Our target is a lipid/polyisoprenoid-binding YceI-like domain-containing protein from Acinetobacter.

Here is its sequence: MKFTNECVITGVKAFNSTIDGTNHNFTKISVMTDFAEGVGFGAETVQYKWGSSDNCKKLQDLDFPIKAKIEFEVVTTGSRLTQVVHNVTPLAPAPASK

And here is our starting antibody Fv, numbered sequentially along each chain: VH: QITLKESGPTLVKPTQTLTLTCTFSGFSSSTRSFAISWIRQPPGKALEWLASIYGAEYKFYNPSLKSRLTVTKDTSKNQVVLTMTNMDPVDTATYYCARERNGVLNYWGQGTLVTVSS VL: DIQMTQSPSSLSTSVGDRVTITCRASQDIDVDLAWYQQKPGKAPKLLIYDVPNLHSGVASRFSGSGSGTDFTFTISSLQPEDVATYFCQQSDYTPWTFGQGTKLEIK

Folding the sequences together gives this model.
Amino acid sequence: MKFTNECVITGVKAFNSTIDGTNHNFTKISVMTDFAEGVGFGAETVQYKWGSSDNCKKLQDLDFPIKAKIEFEVVTTGSRLTQVVHNVTPLAPAPASK
Amino acid sequence: QITLKESGPTLVKPTQTLTLTCTFSGFSSSTRSFAISWIRQPPGKALEWLASIYGAEYKFYNPSLKSRLTVTKDTSKNQVVLTMTNMDPVDTATYYCARERNGVLNYWGQGTLVTVSS
Amino acid sequence: DIQMTQSPSSLSTSVGDRVTITCRASQDIDVDLAWYQQKPGKAPKLLIYDVPNLHSGVASRFSGSGSGTDFTFTISSLQPEDVATYFCQQSDYTPWTFGQGTKLEIK
Repeated sequence: MKFTNECVITGVKAFNSTIDGTNHNFTKISVMTDFAEGVGFGAETVQYKWGSSDNCKKLQDLDFPIKAKIEFEVVTTGSRLTQVVHNVTPLAPAPASK
Repeated sequence: QITLKESGPTLVKPTQTLTLTCTFSGFSSSTRSFAISWIRQPPGKALEWLASIYGAEYKFYNPSLKSRLTVTKDTSKNQVVLTMTNMDPVDTATYYCARERNGVLNYWGQGTLVTVSS
Repeated sequence: DIQMTQSPSSLSTSVGDRVTITCRASQDIDVDLAWYQQKPGKAPKLLIYDVPNLHSGVASRFSGSGSGTDFTFTISSLQPEDVATYFCQQSDYTPWTFGQGTKLEIK
């Protein structure tokens, strides 16, 4: 299942290394999200995987934080359901409107 | 080079509001995203993250302290201000500001000890 | 909140020895783990981020490994200037949380 939200991205990083014989190759984006109702207030930052480390190049030169449309996908990792990022589309700066 | 320095009172009384200022340099012209973060360390205890701010607009706080914390940035200065209300002796700690990138605190100020005592 | 548990709480060993410190997260944090060094009366200093990556200017005798919930910090050959408290920190999601630290001393 895929869904799209407008979110604030506070950063991006690439990881491509072998740890204990296992290769890890991904990009992560840091996304500012609101707390669930009744759990707390304010926002939190959550990191999401977005493809291979090559995807970092698509955002790494932007001046964060940025607003973006993020397409999420729910995937099965072992016996778990997790949200990964399928696509990121940076939004153009809005015209000066208040 | 990148520097950060905390300033503010070293002694406050219970129930008072603490205001600390972080003055930073060496990265205000960066094209990369960084937050200024506040972290405290009670004597002999673990570090506790308090708040982070990106630019002047995007702020996040430790949920356990959110109702007591406000972080702001003066957009005309390289300064970030932390305000913490209703101080209590258990809030006695060294308060640090730091530069945060992707949740990692890569440069720290020297810290300022704040004692909360009658 | 993600709890970070370090072991041991303190360690005393000799110059030239290998030092190993472990950090366990209460839930899977992937590779989002940093290690800091703090000398008495000083601010923390970042050594390692995202598990194996050395921060700029950090000596190669420091290293990190692990993923998921179990992580290891190693000093391959202890030097006199390495006397400090070391702690881990997760950066998977807020609040950022820290281990309580491991105090390292030289015999």

Every structure and outcome that follows is a computer prediction, untested in the laboratory.

## Design 1: heavy-chain Lys59

We begin in CDR-H2 with glutamate in place of heavy-chain Lys59, a swap predicted to be tolerated. The lysine only grazes target Met32 and Ala43, and glutamate finds no lasting partner, so charge seems to matter little here. Although heavy-chain Asn102 gains contact with target Gly11, the starting antibody remains our working design.

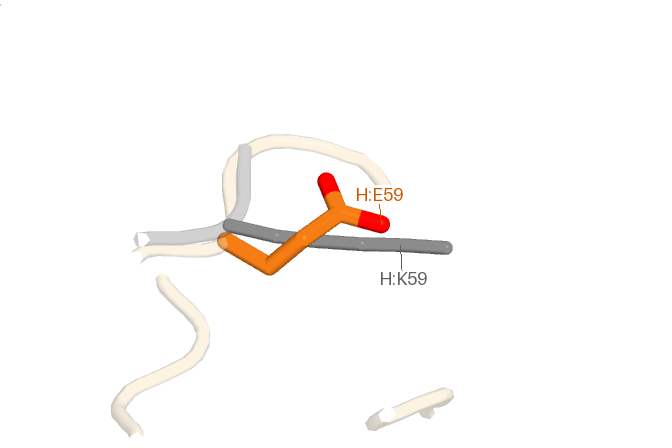
Glutamate (orange) in place of heavy-chain Lys59 (gray), with no target residue (blue in other close-ups) near enough to draw. Dashes in these pictures mark polar contacts in a single prediction; the description keeps to bonds found in a majority of the models.

## Design 2: light-chain Pro52

Isoleucine in place of light-chain Pro52, in CDR-L2, is predicted to boost binding. Proline rests against target Phe15, while isoleucine keeps that contact and also reaches Ile19. The longer side chain probably covers this hydrophobic patch more fully. We carry the swap forward.

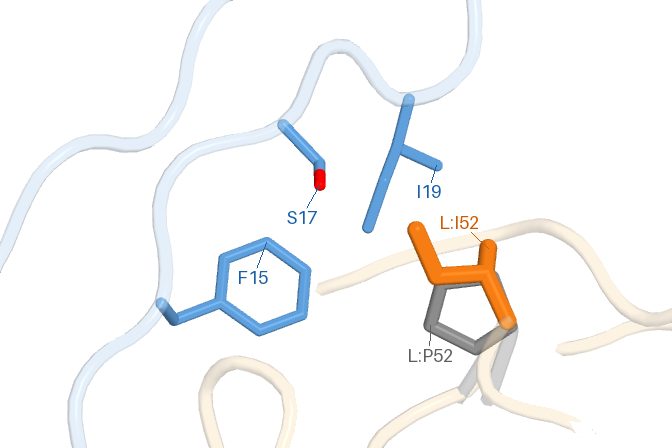
Isoleucine in place of light-chain Pro52, beside target Phe15, Ser17 and Ile19.

## Design 3: light-chain Asn53

Next door, leucine in place of light-chain Asn53 is expected to hurt. Asparagine just brushes target Phe15. Leucine settles against that ring, but light-chain Val31 loses its own contact with it. Perhaps a purely hydrophobic group is unsuited to this edge of the patch, though the contacts leave the cause uncertain. We keep asparagine.

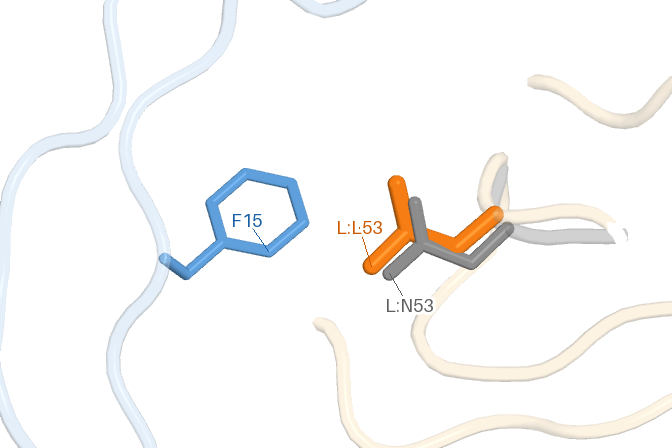
Leucine in place of light-chain Asn53, beside target Phe15.

## Design 4: light-chain Asn53

Histidine in place of light-chain Asn53 is predicted to be tolerated. Like leucine, it makes fuller contact with target Phe15, but it remains polar, which may explain the difference. Elsewhere, heavy-chain Phe60 lets go of target Thr10. The working design is unchanged.

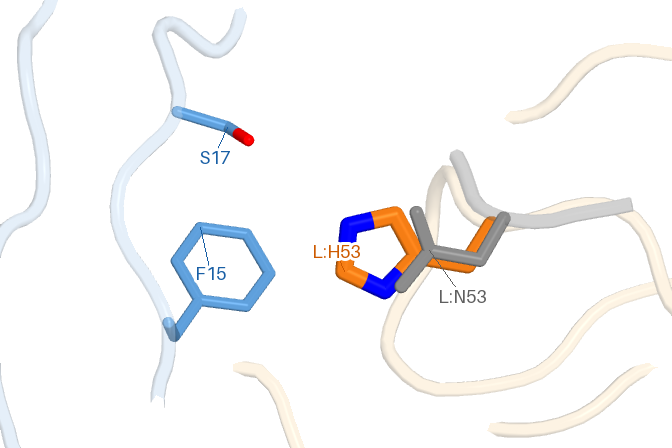
Histidine in place of light-chain Asn53, beside target Phe15 and Ser17.

## Design 5: light-chain Ile52

With leucine in place of light-chain Ile52, we get a comparable predicted binder. Both side chains span target Phe15 and Ile19, which seems to be what counts, and leucine adds Ser17. A hydrogen bond to target Asp20 passes from the backbone of light-chain Gly66 to neighbouring Ser65. Isoleucine stays.

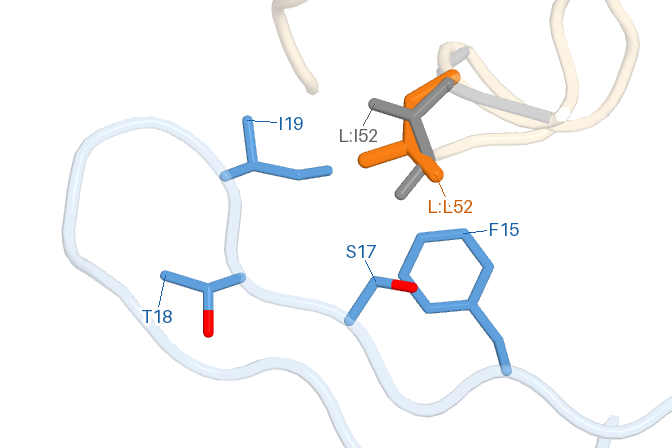
Leucine in place of light-chain Ile52, near target Phe15, Ser17, Thr18 and Ile19.

## Design 6: heavy-chain Phe60

Back in CDR-H2, leucine in place of heavy-chain Phe60 is predicted to be advantageous. The ring lies against target Thr10, Met32 and Thr45, whereas leucine lies along Gly42, Glu44 and Thr45. Around it, heavy-chain Tyr54, Tyr58 and Lys59 gain contact with target Met32, Phe35 and Phe41, respectively. A smaller aliphatic side chain may let the whole loop sit more snugly. This becomes the working design.

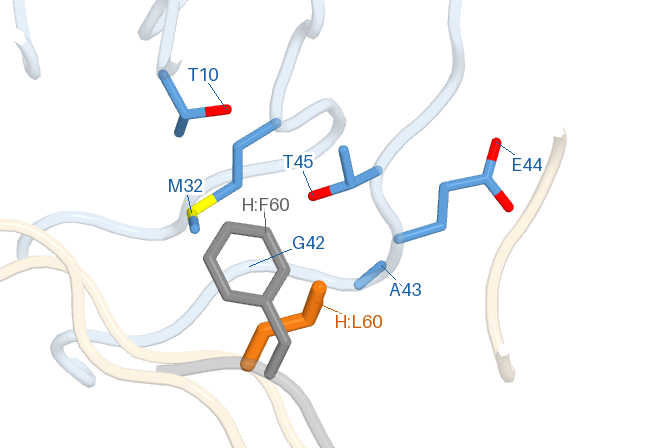
Leucine in place of heavy-chain Phe60, near target Thr10, Met32 and Gly42 through Thr45.

## Design 7: light-chain Ser91

Tyrosine in place of light-chain Ser91, in CDR-L3, is expected neither to help nor to hurt. Either residue hydrogen-bonds to target Gln47 through its backbone, and the ring adds no contact. We keep serine.

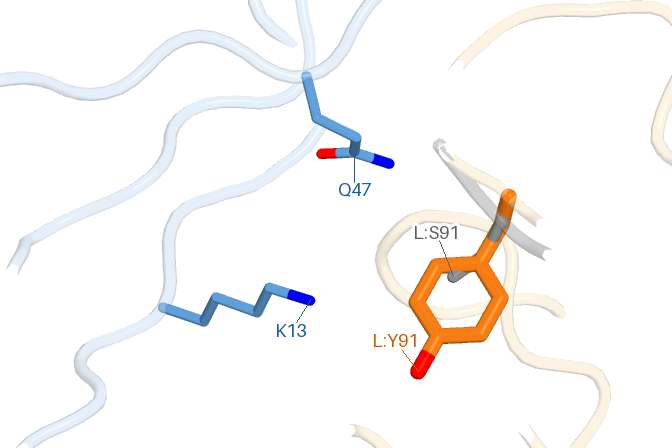
Tyrosine in place of light-chain Ser91, near target Lys13 and Gln47.

## Design 8: heavy-chain Lys59

Glutamine in place of heavy-chain Lys59 is predicted to be neutral. In the working design, lysine touches target Phe41 and shares a backbone hydrogen bond with Gly42. Glutamine gives up both and only skims target Met32, suggesting those contacts contribute little. Lysine stays.

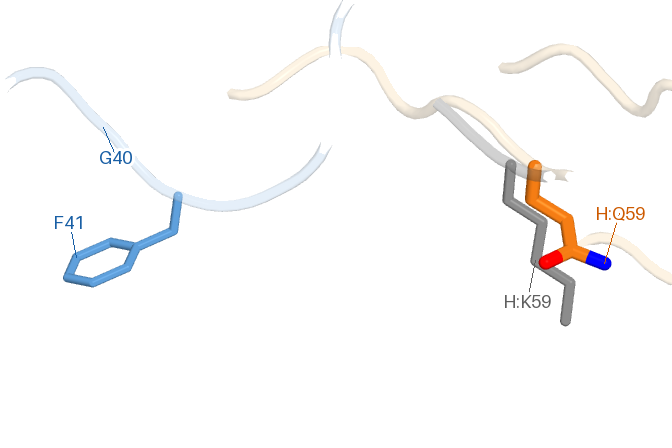
Glutamine in place of heavy-chain Lys59, near target Gly40 and Phe41.

## Design 9: heavy-chain Ser33

In CDR-H1, methionine in place of heavy-chain Ser33 leaves predicted binding about level. Serine grazes target Phe64, and methionine finds no stable partner. Heavy-chain Tyr58 and Lys59 also lose contacts with target Phe35, Phe41 and Gly42, at no evident cost. We retain serine.

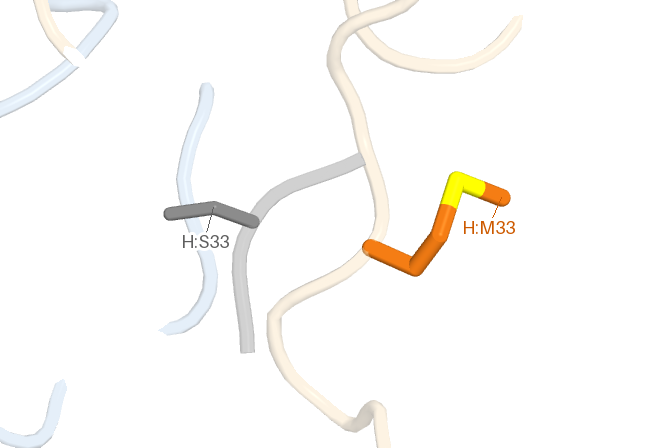
Methionine in place of heavy-chain Ser33, with the old binder overlaid on the new pose and no target residue near enough to draw.

## Design 10: light-chain Asn53

Aspartate in place of light-chain Asn53 is predicted to be tolerated. These similarly shaped residues both just brush target Phe15, consistent with a position that accepts polar groups, even charged ones. Asparagine remains.

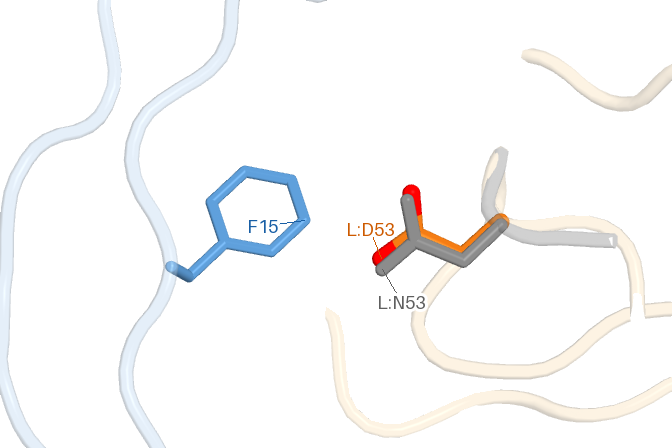
Aspartate in place of light-chain Asn53, beside target Phe15.

## Design 11: light-chain Tyr93

With arginine in place of light-chain Tyr93, in CDR-L3, the antibody is expected to be a stronger binder. Both residues lean on target Val46, so the contacts don't explain the gain. A positive charge might suit nearby target Glu44, but no salt bridge appears. Arginine joins the working design.

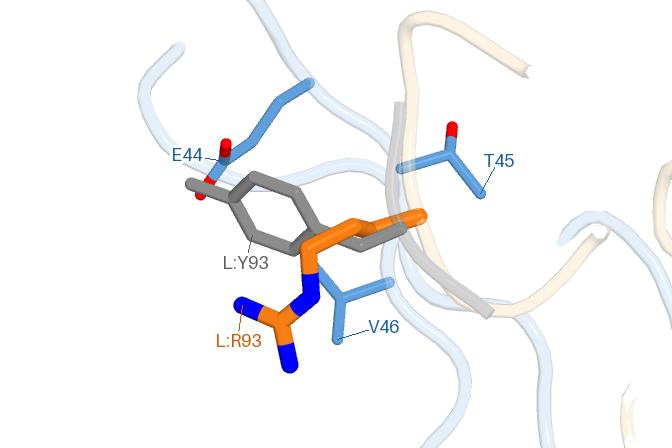
Arginine in place of light-chain Tyr93, beside target Glu44, Thr45 and Val46.

## Design 12: heavy-chain Leu60

Valine in place of heavy-chain Leu60 gives a similar predicted binder. Leucine now touches target Ala43, Glu44 and Thr45; valine keeps only Glu44 and adds Met32. Light-chain Thr94 and Trp96 close against target Thr45, possibly compensating. We stay with leucine.

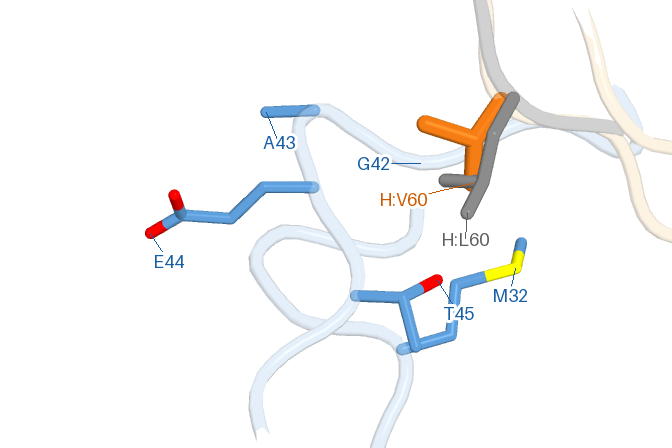
Valine in place of heavy-chain Leu60, near target Met32 and Gly42 through Thr45.

## Design 13: light-chain Asn53

Histidine in place of light-chain Asn53, now in the updated working design, is predicted to be neutral. It again turns a glancing touch on target Phe15 into fuller contact without apparent benefit, and we leave it behind.

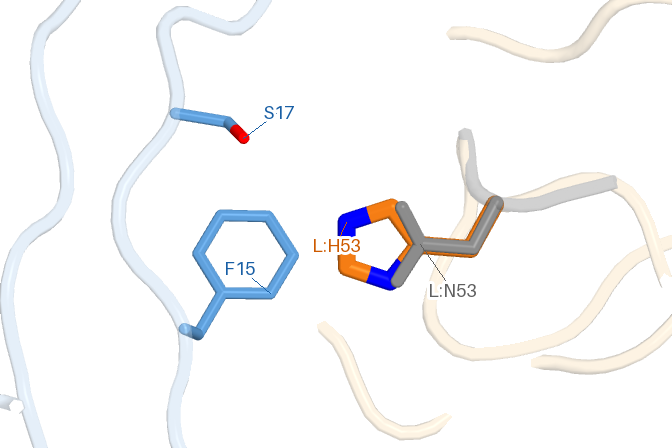
Histidine in place of light-chain Asn53, beside target Phe15 and Ser17.

## Design 14: heavy-chain Leu60

Isoleucine in place of heavy-chain Leu60 is expected to make little difference. It keeps leucine's partners and adds target Met32 and Gly42, while heavy-chain Arg32 loses a backbone hydrogen bond to target Phe64. Branched aliphatic side chains seem interchangeable here. Leucine stays.

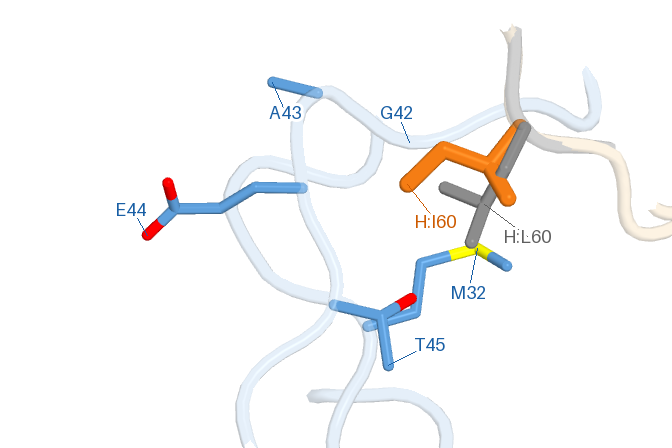
Isoleucine in place of heavy-chain Leu60, near target Met32 and Gly42 through Thr45.

## Design 15: light-chain Asp50

In CDR-L2, asparagine in place of light-chain Asp50 is predicted to be tolerated. Both nestle against target Lys13 and Phe15, and the salt bridge to Lys13 becomes a hydrogen bond, which apparently suffices. Light-chain Val31 loses target Phe15 here too, so that loss alone is unlikely to explain design 3. We keep aspartate.

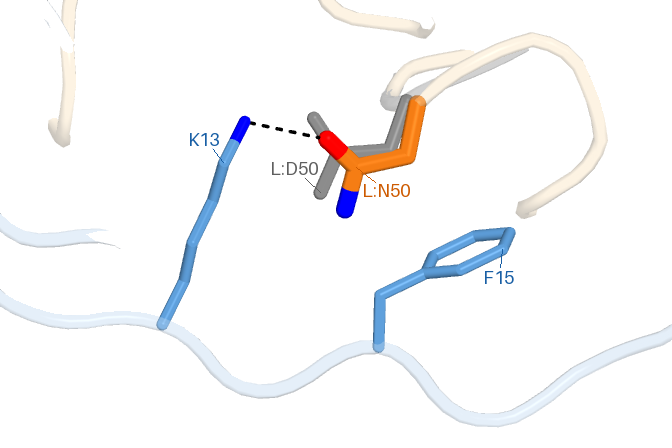
Asparagine in place of light-chain Asp50, beside target Lys13 and Phe15.

## Design 16: light-chain Asp92

Asparagine in place of light-chain Asp92, in CDR-L3, yields a comparable predicted binder. The hydrogen bond to target Gln47 runs backbone to backbone, presumably why it survives losing the charge. The working design stands.

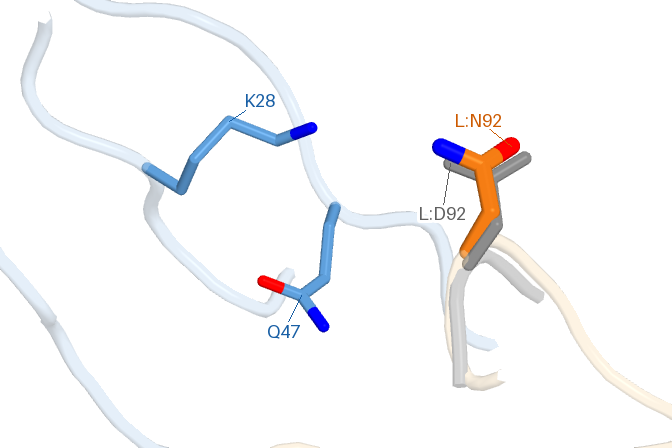
Asparagine in place of light-chain Asp92, near target Lys28 and Gln47.

## Design 17: heavy-chain Tyr54

Tryptophan in place of heavy-chain Tyr54, in CDR-H2, is expected neither to help nor to hurt. The larger ring covers the same target residues, Thr10, Met32 and Pro65, while heavy-chain Arg32 and Phe34 lose their backbone hydrogen bonds to target Phe64. Tyrosine remains.

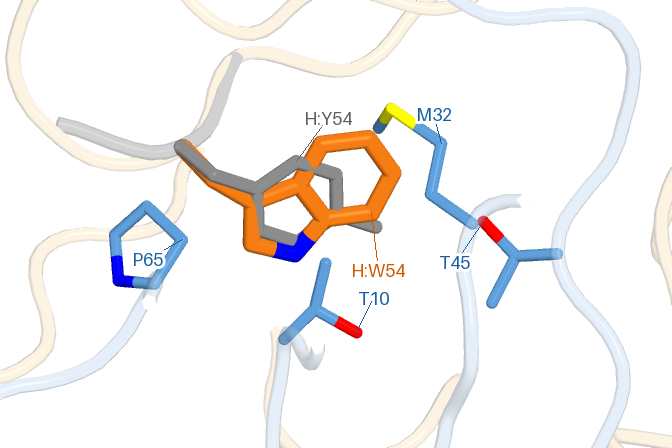
Tryptophan in place of heavy-chain Tyr54, near target Thr10, Met32, Thr45 and Pro65.

## Design 18: heavy-chain Lys59

Tyrosine in place of heavy-chain Lys59 is predicted to be tolerated. Lysine at this stage only skims target Met32 and Gly40. Tyrosine rests on target Phe41 and forms backbone hydrogen bonds with Gly40 and Gly42. However, heavy-chain Lys66 loses its contact with that same Phe41, so the changes may offset each other. We keep lysine.

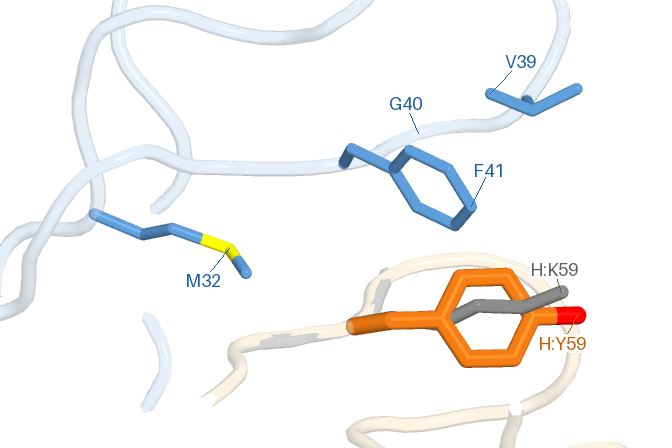
Tyrosine in place of heavy-chain Lys59, near target Met32, Val39, Gly40 and Phe41.

## What this target wants

The best overall is design 11, a far better predicted binder than the start. It combines isoleucine in place of light-chain Pro52, leucine in place of heavy-chain Phe60 and arginine in place of light-chain Tyr93.

Here is its sequence: VH: QITLKESGPTLVKPTQTLTLTCTFSGFSSSTRSFAISWIRQPPGKALEWLASIYGAEYKLYNPSLKSRLTVTKDTSKNQVVLTMTNMDPVDTATYYCARERNGVLNYWGQGTLVTVSS VL: DIQMTQSPSSLSTSVGDRVTITCRASQDIDVDLAWYQQKPGKAPKLLIYDVINLHSGVASRFSGSGSGTDFTFTISSLQPEDVATYFCQQSDRTPWTFGQGTKLEIK

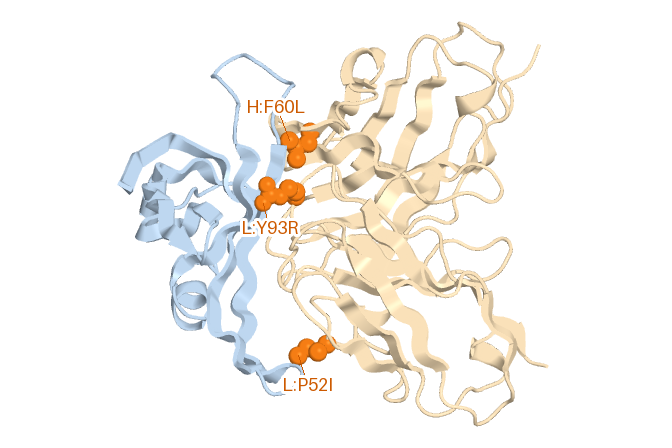
The whole final complex, with the target pale blue, the binder pale orange and the side chains that differ from the start as orange spheres.

On the light-chain side, the predictions favor isoleucine or leucine at 52, spanning target Phe15 and Ile19. They also favor arginine over tyrosine at light-chain 93, for reasons that remain unclear. Light-chain Asp30, Asp32 and Asp50 form salt bridges with the target's cluster of Lys13, Lys28 and Lys49, although position 50 accepts a neutral amide and the other two are untested. Light-chain 91, 92 and 94 hold target Gln47 and Thr45 largely through backbone hydrogen bonds.

On the heavy-chain side, the predictions favor leucine, valine or isoleucine at 60, against the target strand around Glu44. Either tyrosine or tryptophan serves at heavy-chain 54, over target Thr10, Met32 and Pro65. Heavy-chain Tyr58, Asn102 and the CDR-H1 backbone also support the modelled interface, while the swaps at heavy-chain 33 and 59 make little difference.

Finally, the predictions argue against keeping proline at light-chain 52 or phenylalanine at heavy-chain 60. They also disfavor leucine at light-chain 53, where a polar side chain appears the safer choice.